Client: What is the target?

Consultant: It is a cell envelope integrity protein from Pantoea that contains a TolA C-terminal domain, and the sequence may cover only one domain.

Target: MKKTLTFICLILLAGCQTHTKQTPGKALSFPTALEIKNQCESETPQQVGSRELHVWMCQSVTAIESRFFDADKYQGKTCDIVITQPLGMQPTNVNAEGGDPALCTVALEATEQAINSGTFPMRPATLKDKFILHFAPEGG

Client: Which site does it present to this nanobody?

Starting binder: EVQLVESGGGLVQAGGSLRLFCAASGFPIEGRSMAWLRQAPGKRREWVALIYARAIAFYADSVKDRFTISRDNAKNTVSLQMNSLKPEDTAIYFCARFDGGSGDLWGQGTQVTVSS

The two are predicted to dock like this:
């Protein structure tokens, strides 16, 4: 099989590791639920109304966007991800309900990985059980 | 100095559409969360829409499926497309730099009036 030269590309990947530009934890490290919680709580002023909802929004977005790569590839595309999350539980259903099929595939994957990794926050009582995340990436 | 300036408000009939614009000056909006809020007569300000730095937007239940927030980092603007307008959407609309709460920078607002 002549395509064993594909493994020469693996050698080139090892060569990429020897370059000086790498940030080793860039795409390989996901924030923990605690790190996300601490960041979002520190970024949300104590005296604002609806603080609980805004902390939840920060946490959910941070968890998902950390797993959403190549946003500029989907510039100008949209996808609606519908989440069902009963109070006190992790989401029980996640569906794409319209948009660009390729974007919806990766948006669903990012959302499911955030949930499965335990980084997706419990929702506040002020948010309904069923809500929509609108993906509309604006990469440069 | 840093400021946000809203435009595009006006009088429109119910069922109509309007597009609001927010021009930021003195700072780049790139990498920041930006928001639209509104205040109806005799009511408190409420969140309308929020756009995060990368991909995700949030909408208040009362405007979801009708309003679309978008950003143009190159023009340093945020916009709000408002479709299927209702009399209940009548308010002063404010652009804000989002800090997880009521925002740390506000525009002067633009009036939207929806007649039946």
């Amino acid at each position: 099989m002549k395509k064993t030269l594909t493994f020469i590309c693996l050698i080139l990947l090892a060569g990429c590791q020897t370059h000086t530009k790498q940030t080793p934890g860039k795409a390989l490290s996901f924030p923990t639920a605690l790190e996300i919680k601490n960041q979002c709580e520190s970024e949300t002023p104590q005296q604002v109304g609806s603080r609980e909802l805004h902390v939840w929004m920060c946490q959910s977005v941070t968890a998902i966007e950390s797993r959403f790569f190549d946003a500029d590839k989907y510039q100008g595309k949209t996808c609606d991800i519908v989440i069902t999350q009963p109070l006190g539980m992790q989401p029980t259903n996640v569906n794409a309900e319209g948009g660009d099929p390729a974007l919806c595939t990766v948006a669903l994957e990012a959302t499911e990985q955030a949930i499965n990794s335990g980084t997706f926050p419990m929702r506040p009582a002020t948010l309904k059980d069923k809500f929509i995340l609108h993906f509309a990436p604006e990469g440069g | 100095e840093v400021q946000l300036v809203e435009s595009g408000g006006g009088l429109v009939q119910a069922g109509g559409s309007l597009r609001l614009f927010c021009a930021a000056s003195g700072f780049p909006i790139e990498g920041r969360s930006m928001a639209w809020l509104r205040q109806a007569p005799g009511k408190r300000r409420e969140w309308v829409a929020l756009i995060y730095a990368r991909a995700i937007a949030f909408y208040a239940d009362s405007v979801k499926d009708r309003f679309t927030i978008s950003r143009d980092n190159a023009k340093n603007t945020v916009s709000l497309q408002m479709n299927s307008l209702k009399p209940e959407d009548t308010a002063i609309y404010f652009c804000a730099r989002f800090d997880g709460g009521s925002g740390d920078l506000w525009g002067q607002g633009t009036q939207v009036t929806v007649s039946s």

Consultant: The site includes a helical face running from target H54 to E65, and a strand and loop from L133 to E138. The binder meets it mainly through CDR2. Numbering is sequential along each chain, not by an antibody scheme. All structures and binding outcomes here are computed, and none has been measured. The best design so far serves as the template for each mutant.

Client: What does A55P do?

Consultant: Binder A55, in CDR2, packs against target F68 and P137, and its backbone hydrogen-bonds to E65 and A136. The mutation is predicted to weaken binding, and the mutant has no reliable placement on the target. Proline lacks an amide hydrogen and restricts the backbone, which probably disrupts those bonds.

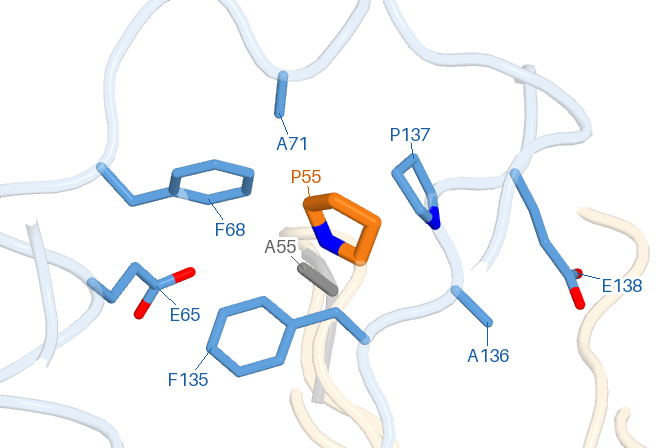
A55P near target E65, F68, A136 and P137, with the old side chain gray, the new one orange and target residues blue. Here and below, any dashes link polar atoms that lie close in one sampled model; some don't hold up in repeat predictions, and the text doesn't count them.

Client: And Y59R?

Consultant: Binder Y59, also in CDR2, only grazes target H134. Predicted binding is about the same, so the template stays. The arginine packs on H134 and forms a salt bridge with target D80, but the binder shifts, gaining some contacts while losing packing on target M57 and F68. These changes may cancel out.

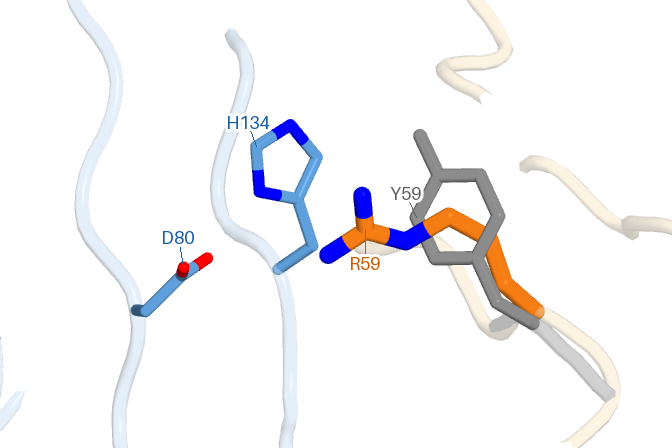
Y59R with target D80 and H134.

Client: What about I56T?

Consultant: Binder I56 in CDR2 sits against target V61, I64, E65 and F135, with a backbone hydrogen bond to E65. Threonine is predicted to diminish binding, and no dependable complex emerges. A smaller, polar side chain probably covers this largely hydrophobic patch poorly.

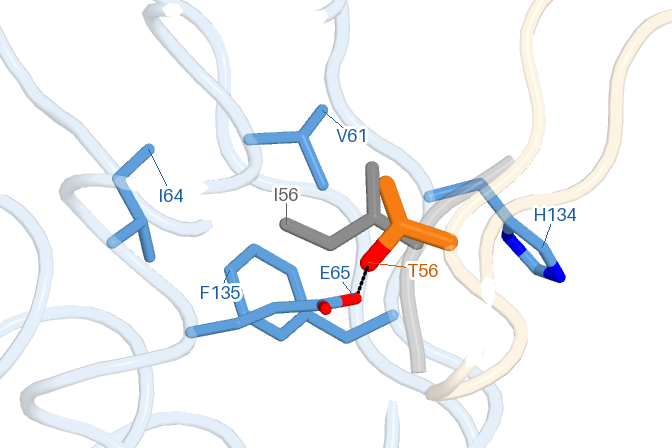
I56T with target V61, I64, E65 and F135.

Client: How does Y59K fare?

Consultant: It replaces the same tyrosine that brushes target H134. Lysine is predicted to weaken binding, leaving the binder's position uncertain. Since arginine is tolerated, positive charge alone seems insufficient. The flat groups of tyrosine and arginine may suit the histidine better.

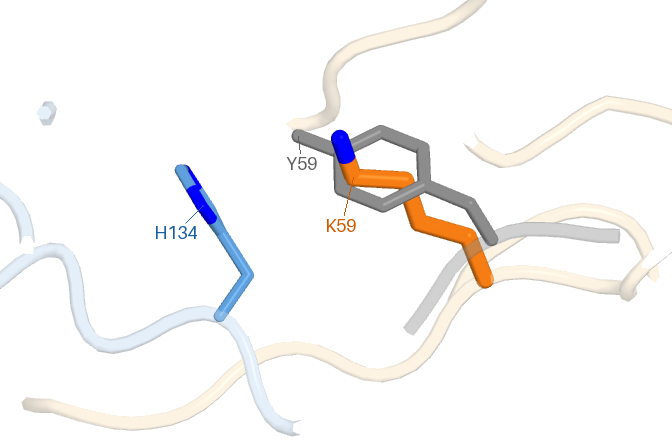
Y59K beside target H134.

Client: What happens with F58L?

Consultant: Binder F58 in CDR2 packs against target W56, M57, V61 and L133. The change is predicted to diminish binding, with no trustworthy docking arrangement. Leucine is hydrophobic too, but probably lacks the ring's breadth to span both helix and strand.

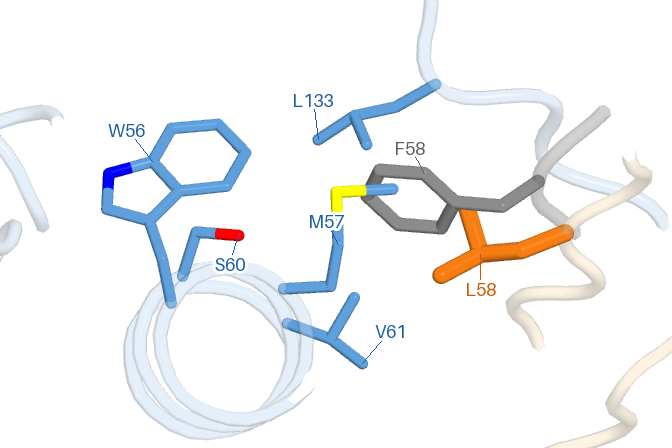
F58L among target W56, M57, V61 and L133.

Client: And L50D?

Consultant: Binder L50 in CDR2 rests on target M57. Aspartate is predicted to strengthen binding, so this mutant becomes the template. D50 makes only marginal contact with target H54 and M57. Binder R54 gains packing on target F68, while binder A55 loses its contact with F68 and its bond to E65. These contacts do not explain the gain, though a small polar group may sit more comfortably beside the histidine.

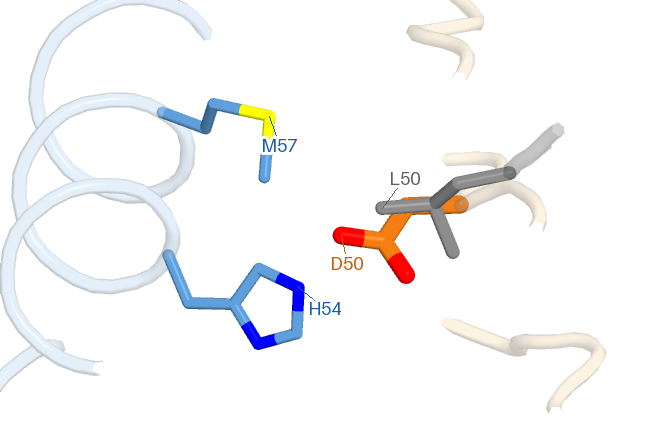
L50D with target H54 and M57.

Client: What does I56L do on that template?

Consultant: Here binder I56 touches target V61, I64, E65, L133 and F135. Leucine is predicted to boost binding and is carried forward. It keeps the hydrophobic partners and makes a backbone hydrogen bond to E65. Binder A55 regains its E65 bond and F68 packing, although binder Y52 and R54 lose packing on target C58 and F68, respectively. Moving the side-chain branch away from the backbone may let the loop settle better.

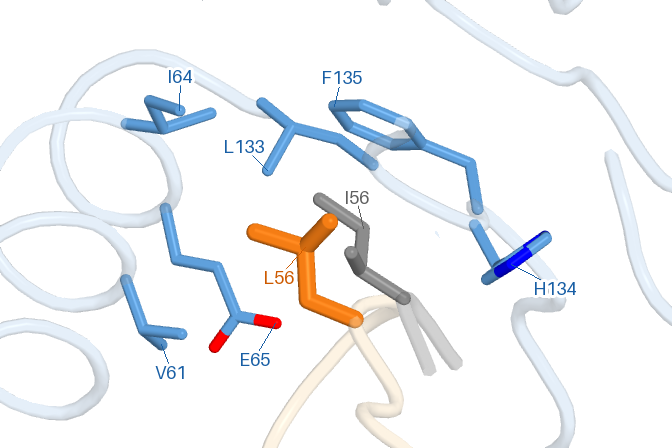
I56L with target V61, I64, E65, L133 and F135.

Client: What about Y52V?

Consultant: Binder Y52 in CDR2 now packs on target V61. Valine is predicted to weaken binding sharply, and the models give no convincing bound position. It is probably too short to replace the ring against the helix.

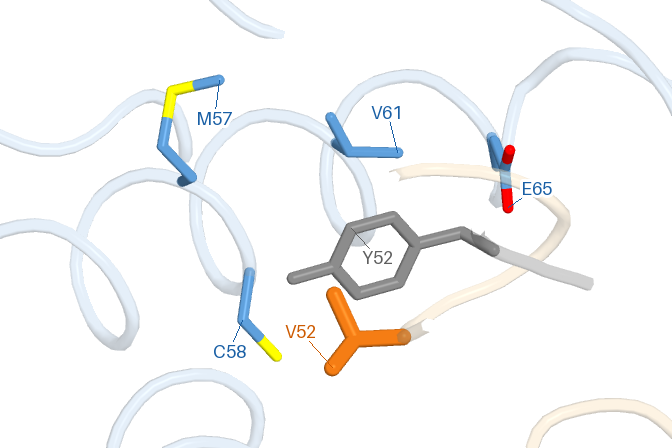
Y52V near target M57, C58, V61 and E65.

Client: And D50F?

Consultant: Binder D50 lies at the fringe of target H54 and M57. A large loss of binding is predicted, with no credible placement for the mutant. Aspartate outperforms both leucine and phenylalanine, suggesting that hydrophobic bulk is unwelcome here.

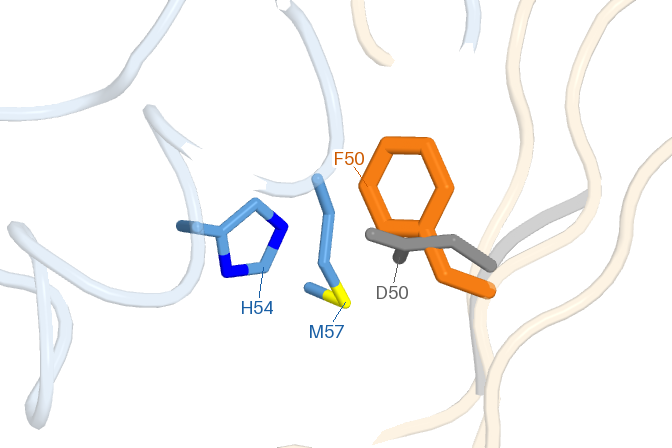
D50F with target H54 and M57.

Client: How does S33P compare?

Consultant: Binder S33, in CDR1, has no consistent contact with the target. Predicted binding is essentially unchanged, and the template keeps serine. Proline finds no steady partner either, so the position seems to contribute little directly.

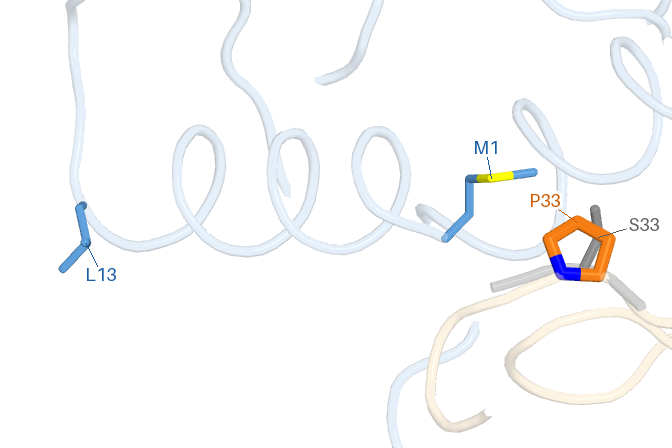
S33P with target M1 and L13.

Client: What about Y52R?

Consultant: This replaces the binder tyrosine resting on target V61. It is predicted to diminish binding greatly. The arginine forms a salt bridge with target E43, but the binder moves, and despite new packing elsewhere, its A55 loses hold of target F68, A136 and P137. Together with the valine result, this suggests that the aromatic ring helps keep CDR2 seated.

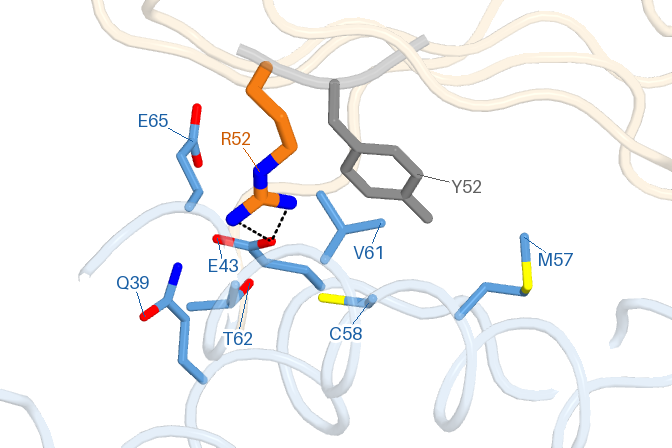
Y52R with target E43, M57, V61 and E65.

Client: What does D104I do?

Consultant: Binder D104, in CDR3, just skims target P45. The mutation is predicted to strengthen binding and joins the template. Isoleucine packs on target P45 and Q47, and binder G101 gains a backbone hydrogen bond with target S42. A nonpolar side chain probably suits the proline ring better than a carboxylate does, helping CDR3 lie against this loop.

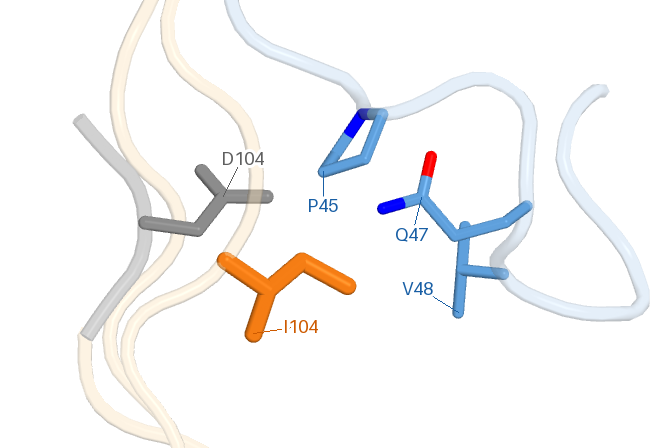
D104I with target P45, Q47 and V48.

Client: What does F58L do with I104 in place?

Consultant: Binder F58 still contacts target W56, M57, V61 and L133. Here leucine is predicted to weaken binding severely, and the complex cannot be modelled with confidence. The added CDR3 contacts apparently cannot compensate for losing the ring.

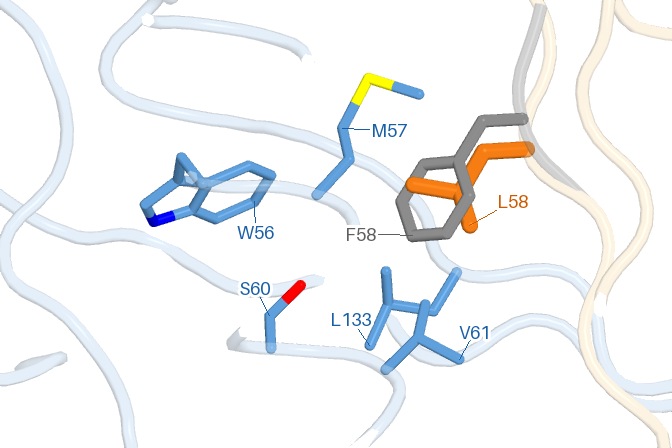
F58L near target W56, M57, S60, V61 and L133.

Client: And G101R?

Consultant: Binder G101 in CDR3 has that backbone-to-backbone bond with target S42. Arginine is predicted to boost binding, giving a new template. R101 keeps the bond, adds another to the backbone of target Q46 and packs on S42. Binder framework residue R71 also gains a backbone bond with target G139. R101 lies near the like-charged target R51, so the benefit probably comes from packing and backbone positioning rather than charge attraction.

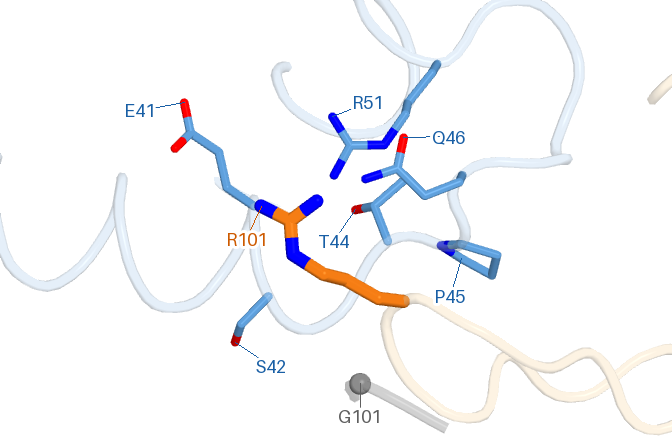
G101R with target S42, Q46 and R51.

Client: How about F58L alongside R101?

Consultant: The binder's phenylalanine again bridges target W56, M57, V61 and L133. Predicted binding is greatly diminished, with no well-defined bound arrangement. The same direction on three templates suggests that this patch needs the larger aromatic surface.

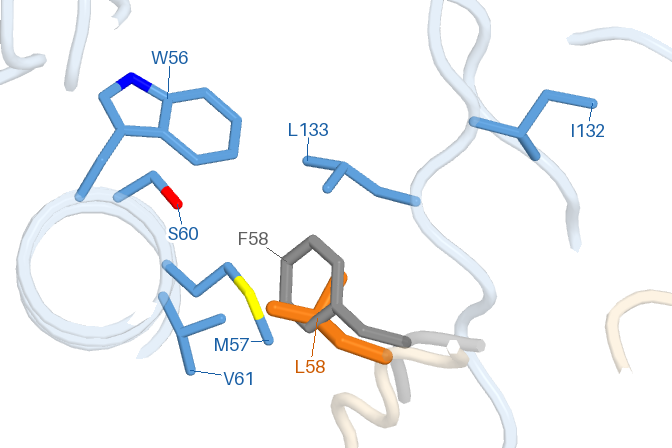
F58L with target W56, M57, V61, I132 and L133.

Client: What happens with L56I?

Consultant: Binder L56 packs on target V61, I64, L133 and F135, and its backbone bonds to E65. Restoring isoleucine is predicted to weaken binding, so leucine stays. I56 packs on E65 but loses that bond and the L133 contact. Binder Y52 regains target C58, while binder A55 loses its E65 bond and its packing on F68 and F135. The two side chains are isomers, so shape is the likely cause.

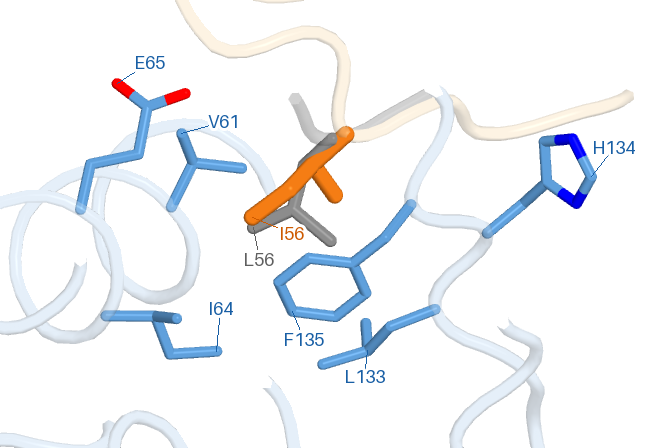
L56I with target V61, I64, E65, L133 and F135.

Client: And A53G?

Consultant: Binder A53 in CDR2 has only a glancing contact with target E65. Glycine is predicted to diminish binding substantially. It lightly touches target V61 and E65, and binder A55 loses packing on F135. Yet binder D50 gains a hydrogen bond to target H54, Y52 packs on C58, and R54 forms a salt bridge with E65. The contacts do not account for so large a loss, though glycine may make the loop too flexible.

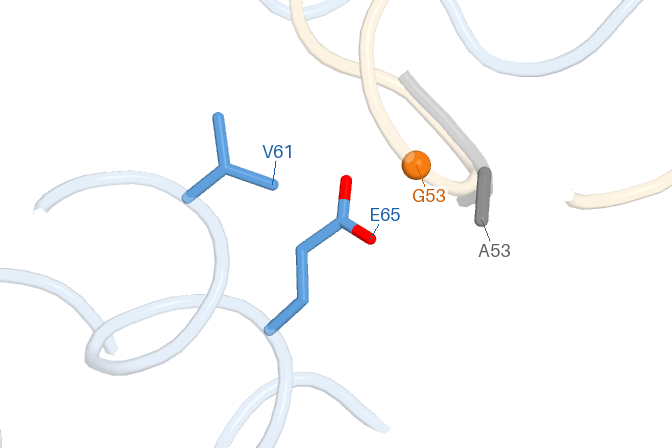
A53G with target V61 and E65.

Client: Which design is best overall?

Consultant: It is L50D/I56L/G101R/D104I. Together these mutations are predicted to strengthen binding greatly over the start, and the interface is modelled with confidence.

Final binder: EVQLVESGGGLVQAGGSLRLFCAASGFPIEGRSMAWLRQAPGKRREWVADIYARALAFYADSVKDRFTISRDNAKNTVSLQMNSLKPEDTAIYFCARFDGRSGILWGQGTQVTVSS

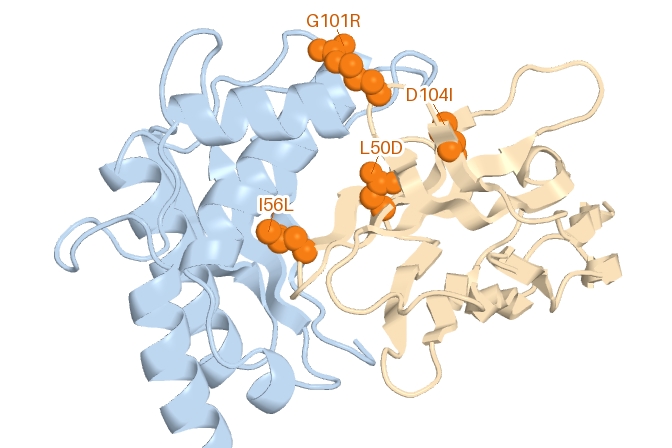
The final complex, with the target pale blue, the binder pale orange and side chains that differ from the start as orange spheres.

Client: So what does this target want from a binder?

Consultant: The predictions favor a CDR2 that covers the hydrophobic surface between the target's helix and strand. That means phenylalanine at binder 58 against target W56, M57, V61 and L133, leucine at 56 against V61, I64, L133 and F135, and tyrosine at 52 against M57 and V61. Binder A55 and A57 supply backbone bonds to target A136 and H134, and the backbone from 54 to 56 bonds to target E65. Alanine is preferred to glycine at 53, and small, polar aspartate does best of the residues tried at 50.

In CDR3, they favor nonpolar isoleucine at 104 against target P45 and Q47, and arginine at 101, with its backbone bonded to target S42 and Q46.

They disfavor proline at binder 55, threonine or isoleucine at 56, lysine at 59, hydrophobic bulk at 50, and giving up the ring at 52 or 58. A new salt bridge is no guarantee of stronger predicted binding, especially when CDR2 loses packing along the way.